Designing a nanobody against AAEL012067-PA

The target was AAEL012067-PA, a protein from Stegomyia mosquitoes, and the sequence used may represent one domain of it.

Target sequence: MSRLIQVTALECYECFGVNECNGEQKDHTVQCEDTIAQAVFGQISSLFYPTLQDSLVRNGKFQCSSFRFTRQGEVNASILIRGCMFETREELCRIQASPANFGVLNCHACRSNRCNGSAAFGWNVLLVMASLVASLWMAK

The binder was a nanobody (VHH) of 115 residues.

Starting sequence: EVQLVESGGGLVQTGDSLRLSCAASGSTFSIFMMAWFRQAPGKQRELVARVLNNGSTRYADFAKVRFTISRDTAKQTVYLQMSSLRPEDTAVYYCAVILNLLSYWGQGTQVTVSS

The predicted pose of the binder on its target:
């Protein structure tokens, strides 16, 4: 079989900052490529992932990512970033982040189109909480 | 530690043009993103346009044809050229920047477009 197949680049949501990520542009998407992924990488590596460059796999493949940082004692995130990221040797969200000074960093990564939307955190949290509640209930 | 100084707002008539400027000072680090947001009375703050340090731009749908964002990296200044202004463009326009993943905001400048 020698048919040429047109391969579409991975499509991810992209936004920088809580106002862009929670506003009317929250559903804006981009097709992943190196310069787009470099913007996300440059932002997260210096503050949260000092060794991330050593884990990158620059092979023209990408993943979608979401990062949310909430300062200790606050309920609203002070940092939100969604976008394309380079592939990584380890799972991106299992790479140890530098301790966020006085806060919590939530990471989500995935490899299907538009998988890094705002619902990704909510859905995962709800599923985990539902499972935990069910387990505790059954143990009584 | 970043200070933002906005200018260029005012009262104009439908069809007029305005150029907003915002100068950032107080840091030697390269600013990642410079942006304009606006907030009309009774509405949520919304993105108008933003520009990254690599030159990449994004515009809200209402702004794509009539507004142009640009930045002067040497002056650490972002501009918003607004053309063909309409009464629905009446809002407080805010300059915003992202530096070291932190957001900094200006005080806002009023733009009022009369019929």
């Amino acid at each position: 079989m020698s048919r040429l197949i047109q391969v579409t680049a991975l499509e991810c949501y992209e936004c920088f900052g809580v106002n862009e990520c929670n506003g009317e542009q929250k559903d804006h998407t981009v097709q992943c490529e190196d310069t787009i992924a470099q913007a996300v990488f440059g932002q997260i590596s210096s503050l949260f992932y000092p060794t991330l460059q050593d884990s990158l796999v620059r092979n023209g493949k990408f993943q979608c990512s979401s990062f949310r940082f909430t300062r200790q004692g606050e309920v609203n995130a002070s940092i939100l970033i969604r976008g394309c990221m380079f592939e990584t040797r380890e799972e991106l969200c299992r790479i140890q982040a530098s301790p966020a000074n006085f806060g919590v960093l939530n990471c989500h990564a995935c490899r299907s189109n538009r998988c890094n939307g705002s619902a990704a955190f909510g859905w995962n949290v709800l599923l985990v909480m539902a499972s935990l509640v069910a387990s505790l209930w059954m143990a009584k | 530690e970043v200070q933002l100084v906005e200018s260029g707002g005012g009262l104009v008539q439908t069809g007029d043009s305005l150029r907003l400027s915002c100068a950032a000072s107080g840091s030697t680090f390269s600013i990642f993103m410079m942006a304009w947001f606006r907030q009309a009375p009774g509405k949520q703050r919304e993105l108008v346009a933003r520009v990254l340090n690599n030159g990449s731009t994004r515009y809200a749908d209402f702004a794509k044809v009539r507004f142009t964002i640009s930045r002067d990296t040497a002056k650490q200044t972002v501009y918003l050229q607004m053309s063909s202004l309409r009464p629905e463009d009446t809002a407080v326009y805010y300059c915003a920047v992202i530096l070291n993943l932190l957001s900094y905001w200006g005080q806002g400048t009023q733009v009022t477009v009369s019929s």

The site combined a loop and helix segment, running from target E14 to E20, with nearby Q25 and H28 and a surface formed by A39, Q43, L47 and I79. Residues are numbered sequentially along each chain, without an antibody numbering scheme. All structures and binding effects described here were computed, and none was measured.

In the starting model, binder F32, L52 and I98 gathered around target F16, while binder R50 and R58 formed salt bridges with target E14 and E20. Binder L101 lay against target Q43, L47 and I79, and framework residues F37 and W105 touched target N19. Every mutation below was made in the binder, and each variant was compared with the parent sequence, meaning the best design up to that point.

1. N53F greatly reduced predicted binding. This CDR2 position made no stable contact with the target as either asparagine or phenylalanine. An aromatic ring with no partner offers little to an interface, but the contacts did not explain so large a loss. The parent sequence was retained.

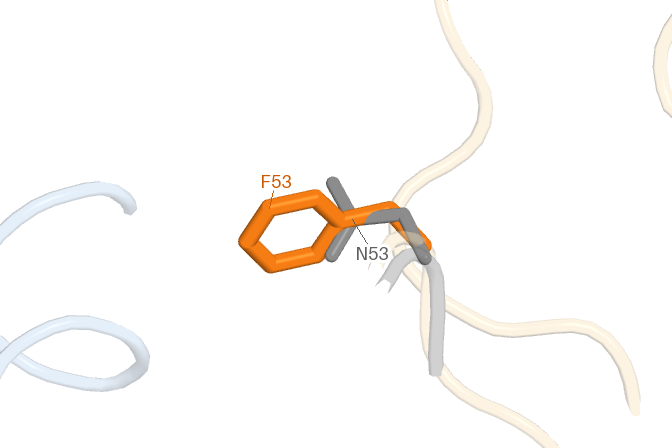
N53F is shown with the old side chain in gray and the new one in orange; target residues, blue in these close-ups, are too distant to be drawn here. Here and below, any dashes link polar atoms that lie close in one sampled model; only those that persist from model to model count as bonds in the text.

2. L101F was computed to be strongly unfavorable. In CDR3, the leucine had rested on target Q43, L47 and I79, and the phenylalanine kept these neighbors while also reaching I44 and I81. A hydrophobic ring suits such residues chemically, so its bulk or rigid shape may have been the difficulty. Touching more of the target did not imply a better fit, and L101 stayed.

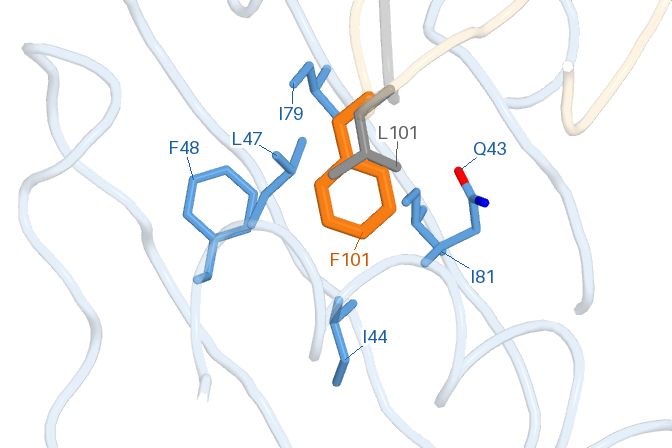
L101F is shown with target Q43, I44, L47, F48, I79 and I81.

3. N100G gave a poorer predicted binder. The CDR3 asparagine had only grazed target L47, and glycine similarly grazed Q43 and L47. The losses lay next door, where binder I98 left target F16 and binder L101 left target Q43. Glycine allows more backbone conformations and may have loosened the loop that positioned these residues. The mutation was dropped.

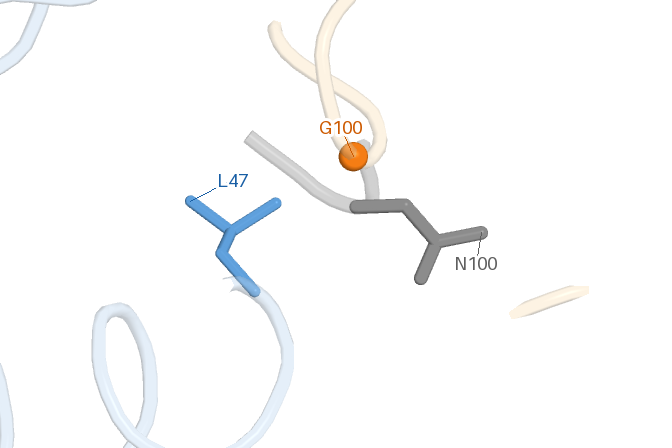
N100G is shown beside target L47.

4. F32Y/R50K/Y59R scored far below the parent sequence in predicted binding. The variant could not be placed on the target with confidence, so its contacts were unknown. In the parent, F32 of CDR1 had covered target F16, A39 and Q43; in CDR2, R50 had paired with target E14 and E20, and Y59 had brushed Q25. Lysine keeps the positive charge but lacks the broad hydrogen-bonding group of arginine. That may have mattered, although no single mutation could be blamed, and all were discarded.

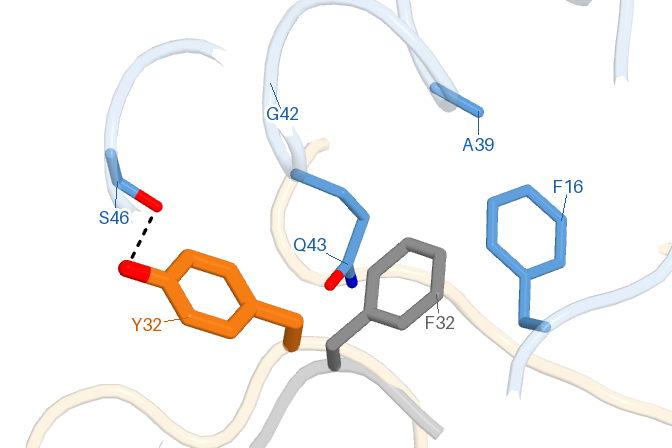
The F32Y mutation is shown with target F16, A39, G42, Q43 and S46.

5. For M33L/Y59L/L101N, the predicted effect was strongly negative. Again no reliable binding pose emerged. Binder M33 in CDR1 and Y59 had been at the margins of target F16 and Q25, respectively, whereas L101 had been well seated on Q43, L47 and I79. Putting a polar amide beside those aliphatic target side chains was a plausible cost, but it was not tested alone. The parent sequence stood.

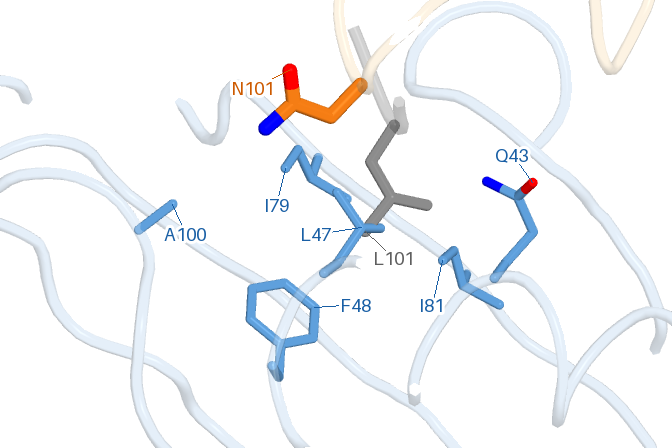
The L101N mutation is shown with target Q43, L47, F48, I79 and I81.

6. Y59W left predicted binding essentially unchanged. Tyrosine and tryptophan both made only glancing contact with target Q25. This position at the edge of the interface apparently had room for a larger ring but nothing to gain from it, and Y59 was kept.

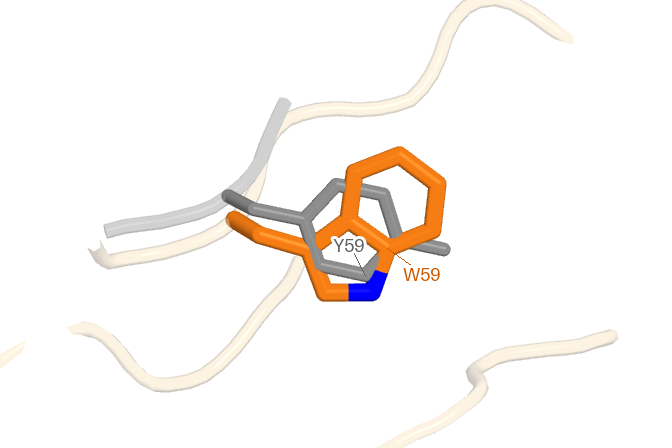
Y59W is shown with no target residue near enough to be drawn.

7. L52I was computed to be about neutral. Both side chains at this CDR2 position packed against target F16, and binder R50 also gained contact with that ring. Leucine and isoleucine share their size and hydrophobic character, which probably made them interchangeable here. With no clear advantage, the mutation was not adopted.

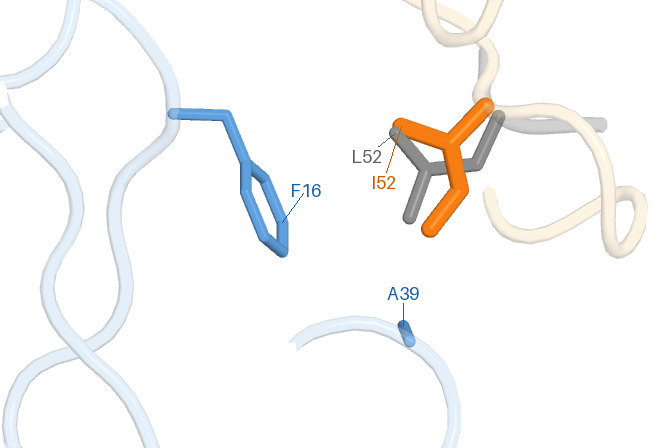
L52I is shown with target F16 and A39.

8. S30G/I98K/L101F made a much poorer predicted binder. Position 30 in CDR1 had no lasting target contact before or after. In CDR3, K98 lost the contact that isoleucine had made with target F16, and F101 retained only target L47. The pose shifted, and binder R50 lost its salt bridge to target E14, while binder Y59 gained a backbone hydrogen bond to target Q25. Lysine may have been a poor replacement in a hydrophobic cluster, but L101F had already been strongly unfavorable in prediction by itself, so the cost of I98K was unresolved. None was kept.

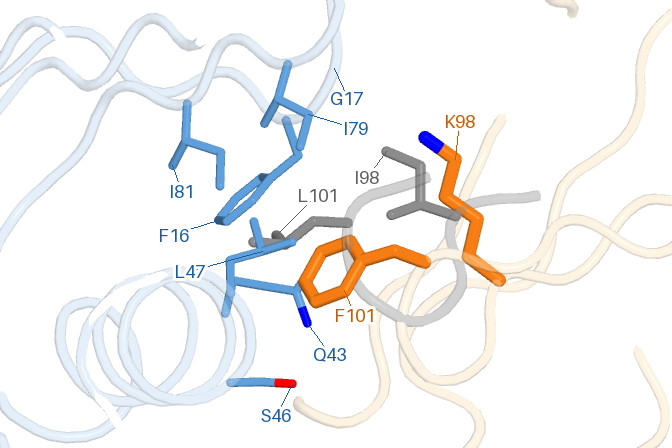
I98K and L101F are shown with target F16, G17, Q43, L47 and I79.

9. N53F/L102D/S103E improved predicted binding. None of the original residues had engaged the target consistently. Now F53 touched target A39, and in CDR3, D102 formed a salt bridge with target R71. E103 lay against target G17 and V18 and made hydrogen bonds to the V18 backbone and to N19. Elsewhere, binder R58 gave up target E14 and bonded to the backbone of Q25, and binder R50 gained contact with target F16.

The carboxylates suited a region that offered a positive charge and hydrogen-bond donors. Since N53F alone had been unfavorable, the acidic pair was the likelier source of the gain, though neither member was isolated. This variant became the parent sequence.

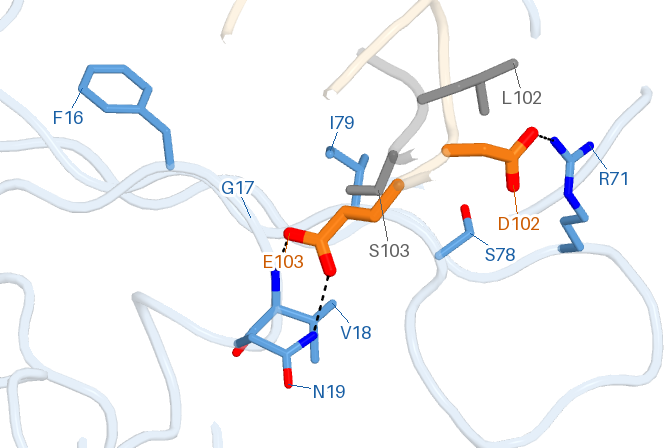
L102D and S103E are shown with target G17, V18, N19, R71, S78 and I79.

10. With F53L, predicted binding was about the same as for the new parent. Leucine did not maintain the phenylalanine's contact with target A39, while binder R58 gained packing against target E20. The A39 contact therefore seemed dispensable, consistent with the acidic residues having supplied the preceding gain. F53 remained.

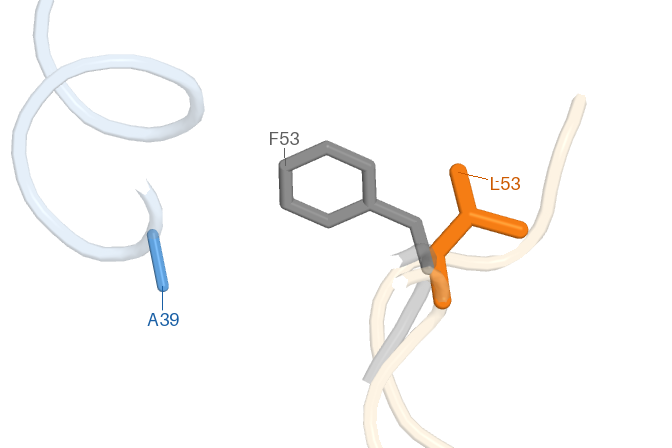
F53L is shown beside target A39.

11. F32Y was computed to be unfavorable. In this parent, the phenylalanine sat on target F16 and Q43, but tyrosine lay against S46 and L47 instead. Binder I98 also lost contact with target F16 and I79. The added hydroxyl may have been hard to accommodate near F16, displacing the ring and disturbing its neighbors. The mutation was rejected, and the result suggested that it had contributed to the loss in variant 4.

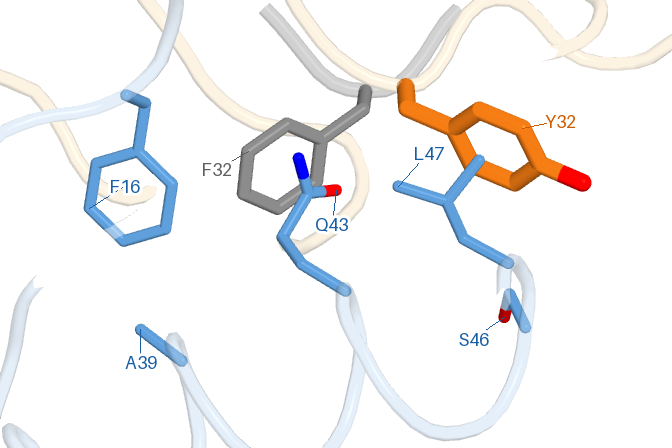
F32Y is shown with target F16, A39, Q43, S46 and L47.

12. R50F/R58I/N100K sharply reduced predicted binding. The model gave no dependable pose for this variant. In the parent, R50 had bridged target E14 and E20 and touched F16, while R58 had paired with E20, bonded to the Q25 backbone and rested on H28. N100 had only skimmed target Q43 and L47. Hydrophobic replacements for the arginines would leave an acidic, polar patch without partners. This was a likely explanation, although the mutations were not separated, and the parent sequence was retained.

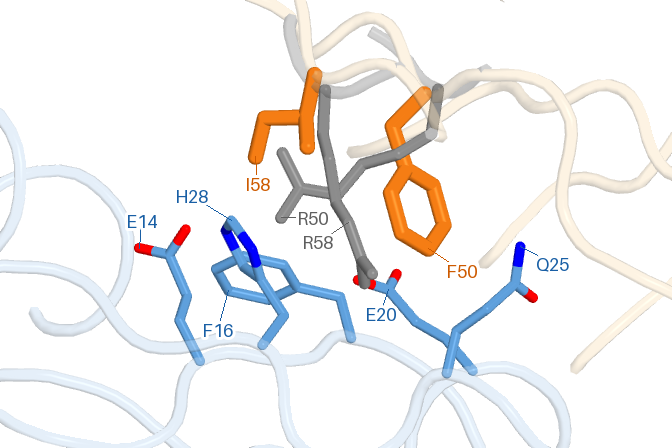
R50F and R58I are shown with the variant laid onto the parent's pose, beside target E14, F16, E20, Q25 and H28.

13. L52F scored below the parent sequence in predicted binding. Phenylalanine kept the leucine's contact with target F16 and added A39, and binder R58 regained its salt bridge to target E14. However, binder F32 lost target F16 and Q43, and binder F37 lost target N19. The larger ring seemed to compete with F32 for space around F16, so its local gain came at a wider cost. L52 stayed.

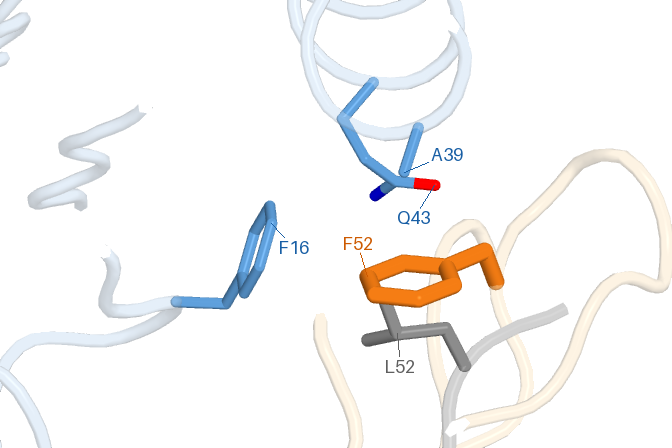
L52F is shown with target F16, A39 and Q43.

14. L52Y had a large negative effect on predicted binding. Like phenylalanine, tyrosine reached target A39 as well as F16, and binder F32 and F37 again lost target F16 and N19, respectively. Binder R58 recovered target E14 but lost its hydrogen bond to the Q25 backbone. Taken together, the variants at position 52 suggested room for a medium aliphatic side chain, crowding by a ring, and a further penalty for a hydroxyl. The parent was kept.

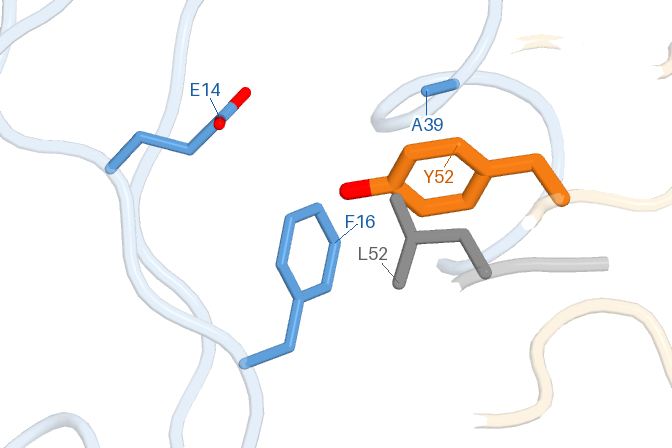
L52Y is shown with target E14, F16 and A39.

15. L101G gave a better predicted binder. In this parent, the leucine packed against target L47, F48 and F69 and made a backbone hydrogen bond to S78. Glycine only brushed target Q43, L47, S78 and I79. Binder R58 gained packing on target E20, but binder R50 lost target F16 and binder I98 lost target I79, so the contacts alone did not account for the improvement. Removing the side chain may have eased crowding or let CDR3 settle around D102 and E103, an idea compatible with the earlier cost of enlarging it. This variant became the parent sequence.

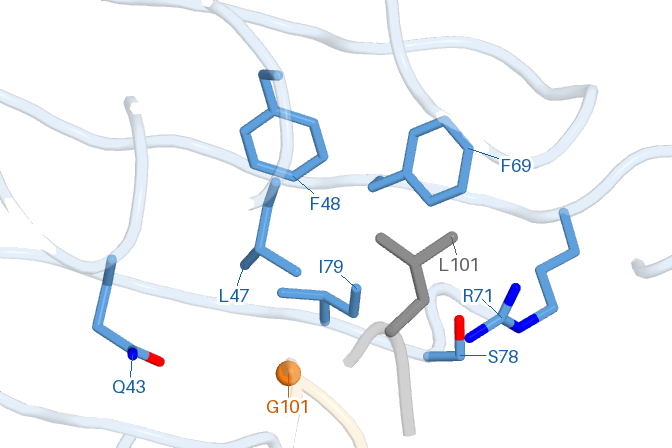
L101G is shown with target Q43, L47, F48, F69, S78 and I79.

16. R58H was computed to be favorable. Arginine had formed a salt bridge with target E20, bonded to the Q25 backbone and rested on H28. Histidine gave up the salt bridge but hydrogen-bonded to both Q25 and H28 while still packing on H28. Binder R50 gained packing against target F16 and E20, binder L47 gained contact with target Q25, and binder E46 no longer lay near the like charge of target E24. A compact polar ring apparently suited this spot, with R50 still present to balance the target's glutamates. The mutation was carried forward.

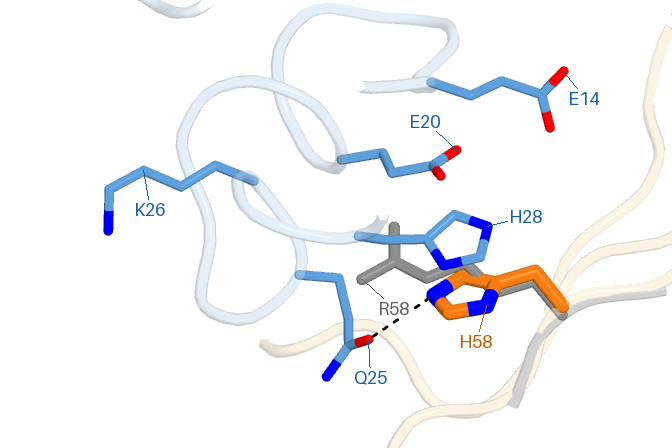
R58H is shown with target E14, E20, Q25, K26 and H28.

The best design overall carried N53F/R58H/L101G/L102D/S103E. Its predicted binding was far better than that of the starting sequence, and its interface was modelled with confidence.

Final sequence: EVQLVESGGGLVQTGDSLRLSCAASGSTFSIFMMAWFRQAPGKQRELVARVLFNGSTHYADFAKVRFTISRDTAKQTVYLQMSSLRPEDTAVYYCAVILNGDEYWGQGTQVTVSS

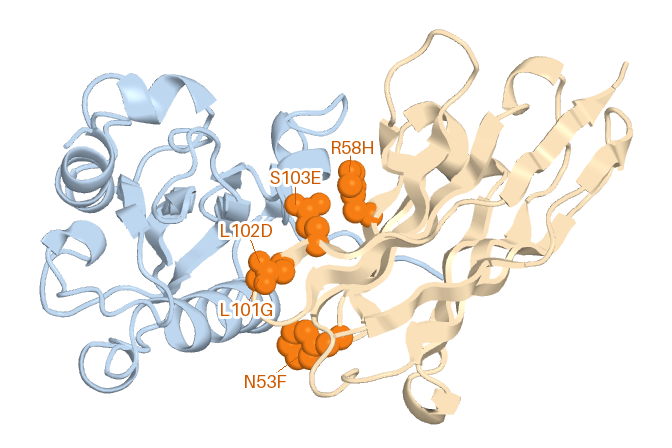
The final complex is shown with the target in pale blue, the binder in pale orange and the side chains that differ from the start as orange spheres.

For this target, the predictions favored a close hydrophobic fit around F16, supplied by binder F32, I98 and a leucine or isoleucine at position 52. Beside it, they favored polar partners: R50 for target E14 and E20, and histidine at position 58 for target Q25 and H28. In CDR3, the preferred combination placed D102 against target R71 and E103 against target V18 and N19, with glycine at position 101 in that acidic setting. Framework residues completed the surface, with F37 and W105 on target N19, and L47 and A60 on target Q25.

The predictions argued against aromatic rings at positions 52 and 101, tyrosine at 32 and glycine at 100. Replacing R50 or I98 also looked risky, though that evidence came only from combined mutations. Position 59 tolerated tryptophan, and position 53 accepted phenylalanine or leucine in the presence of the acidic pair, although N53F alone was strongly disfavored. Added bulk was worth avoiding wherever it displaced the residues already seated on target F16.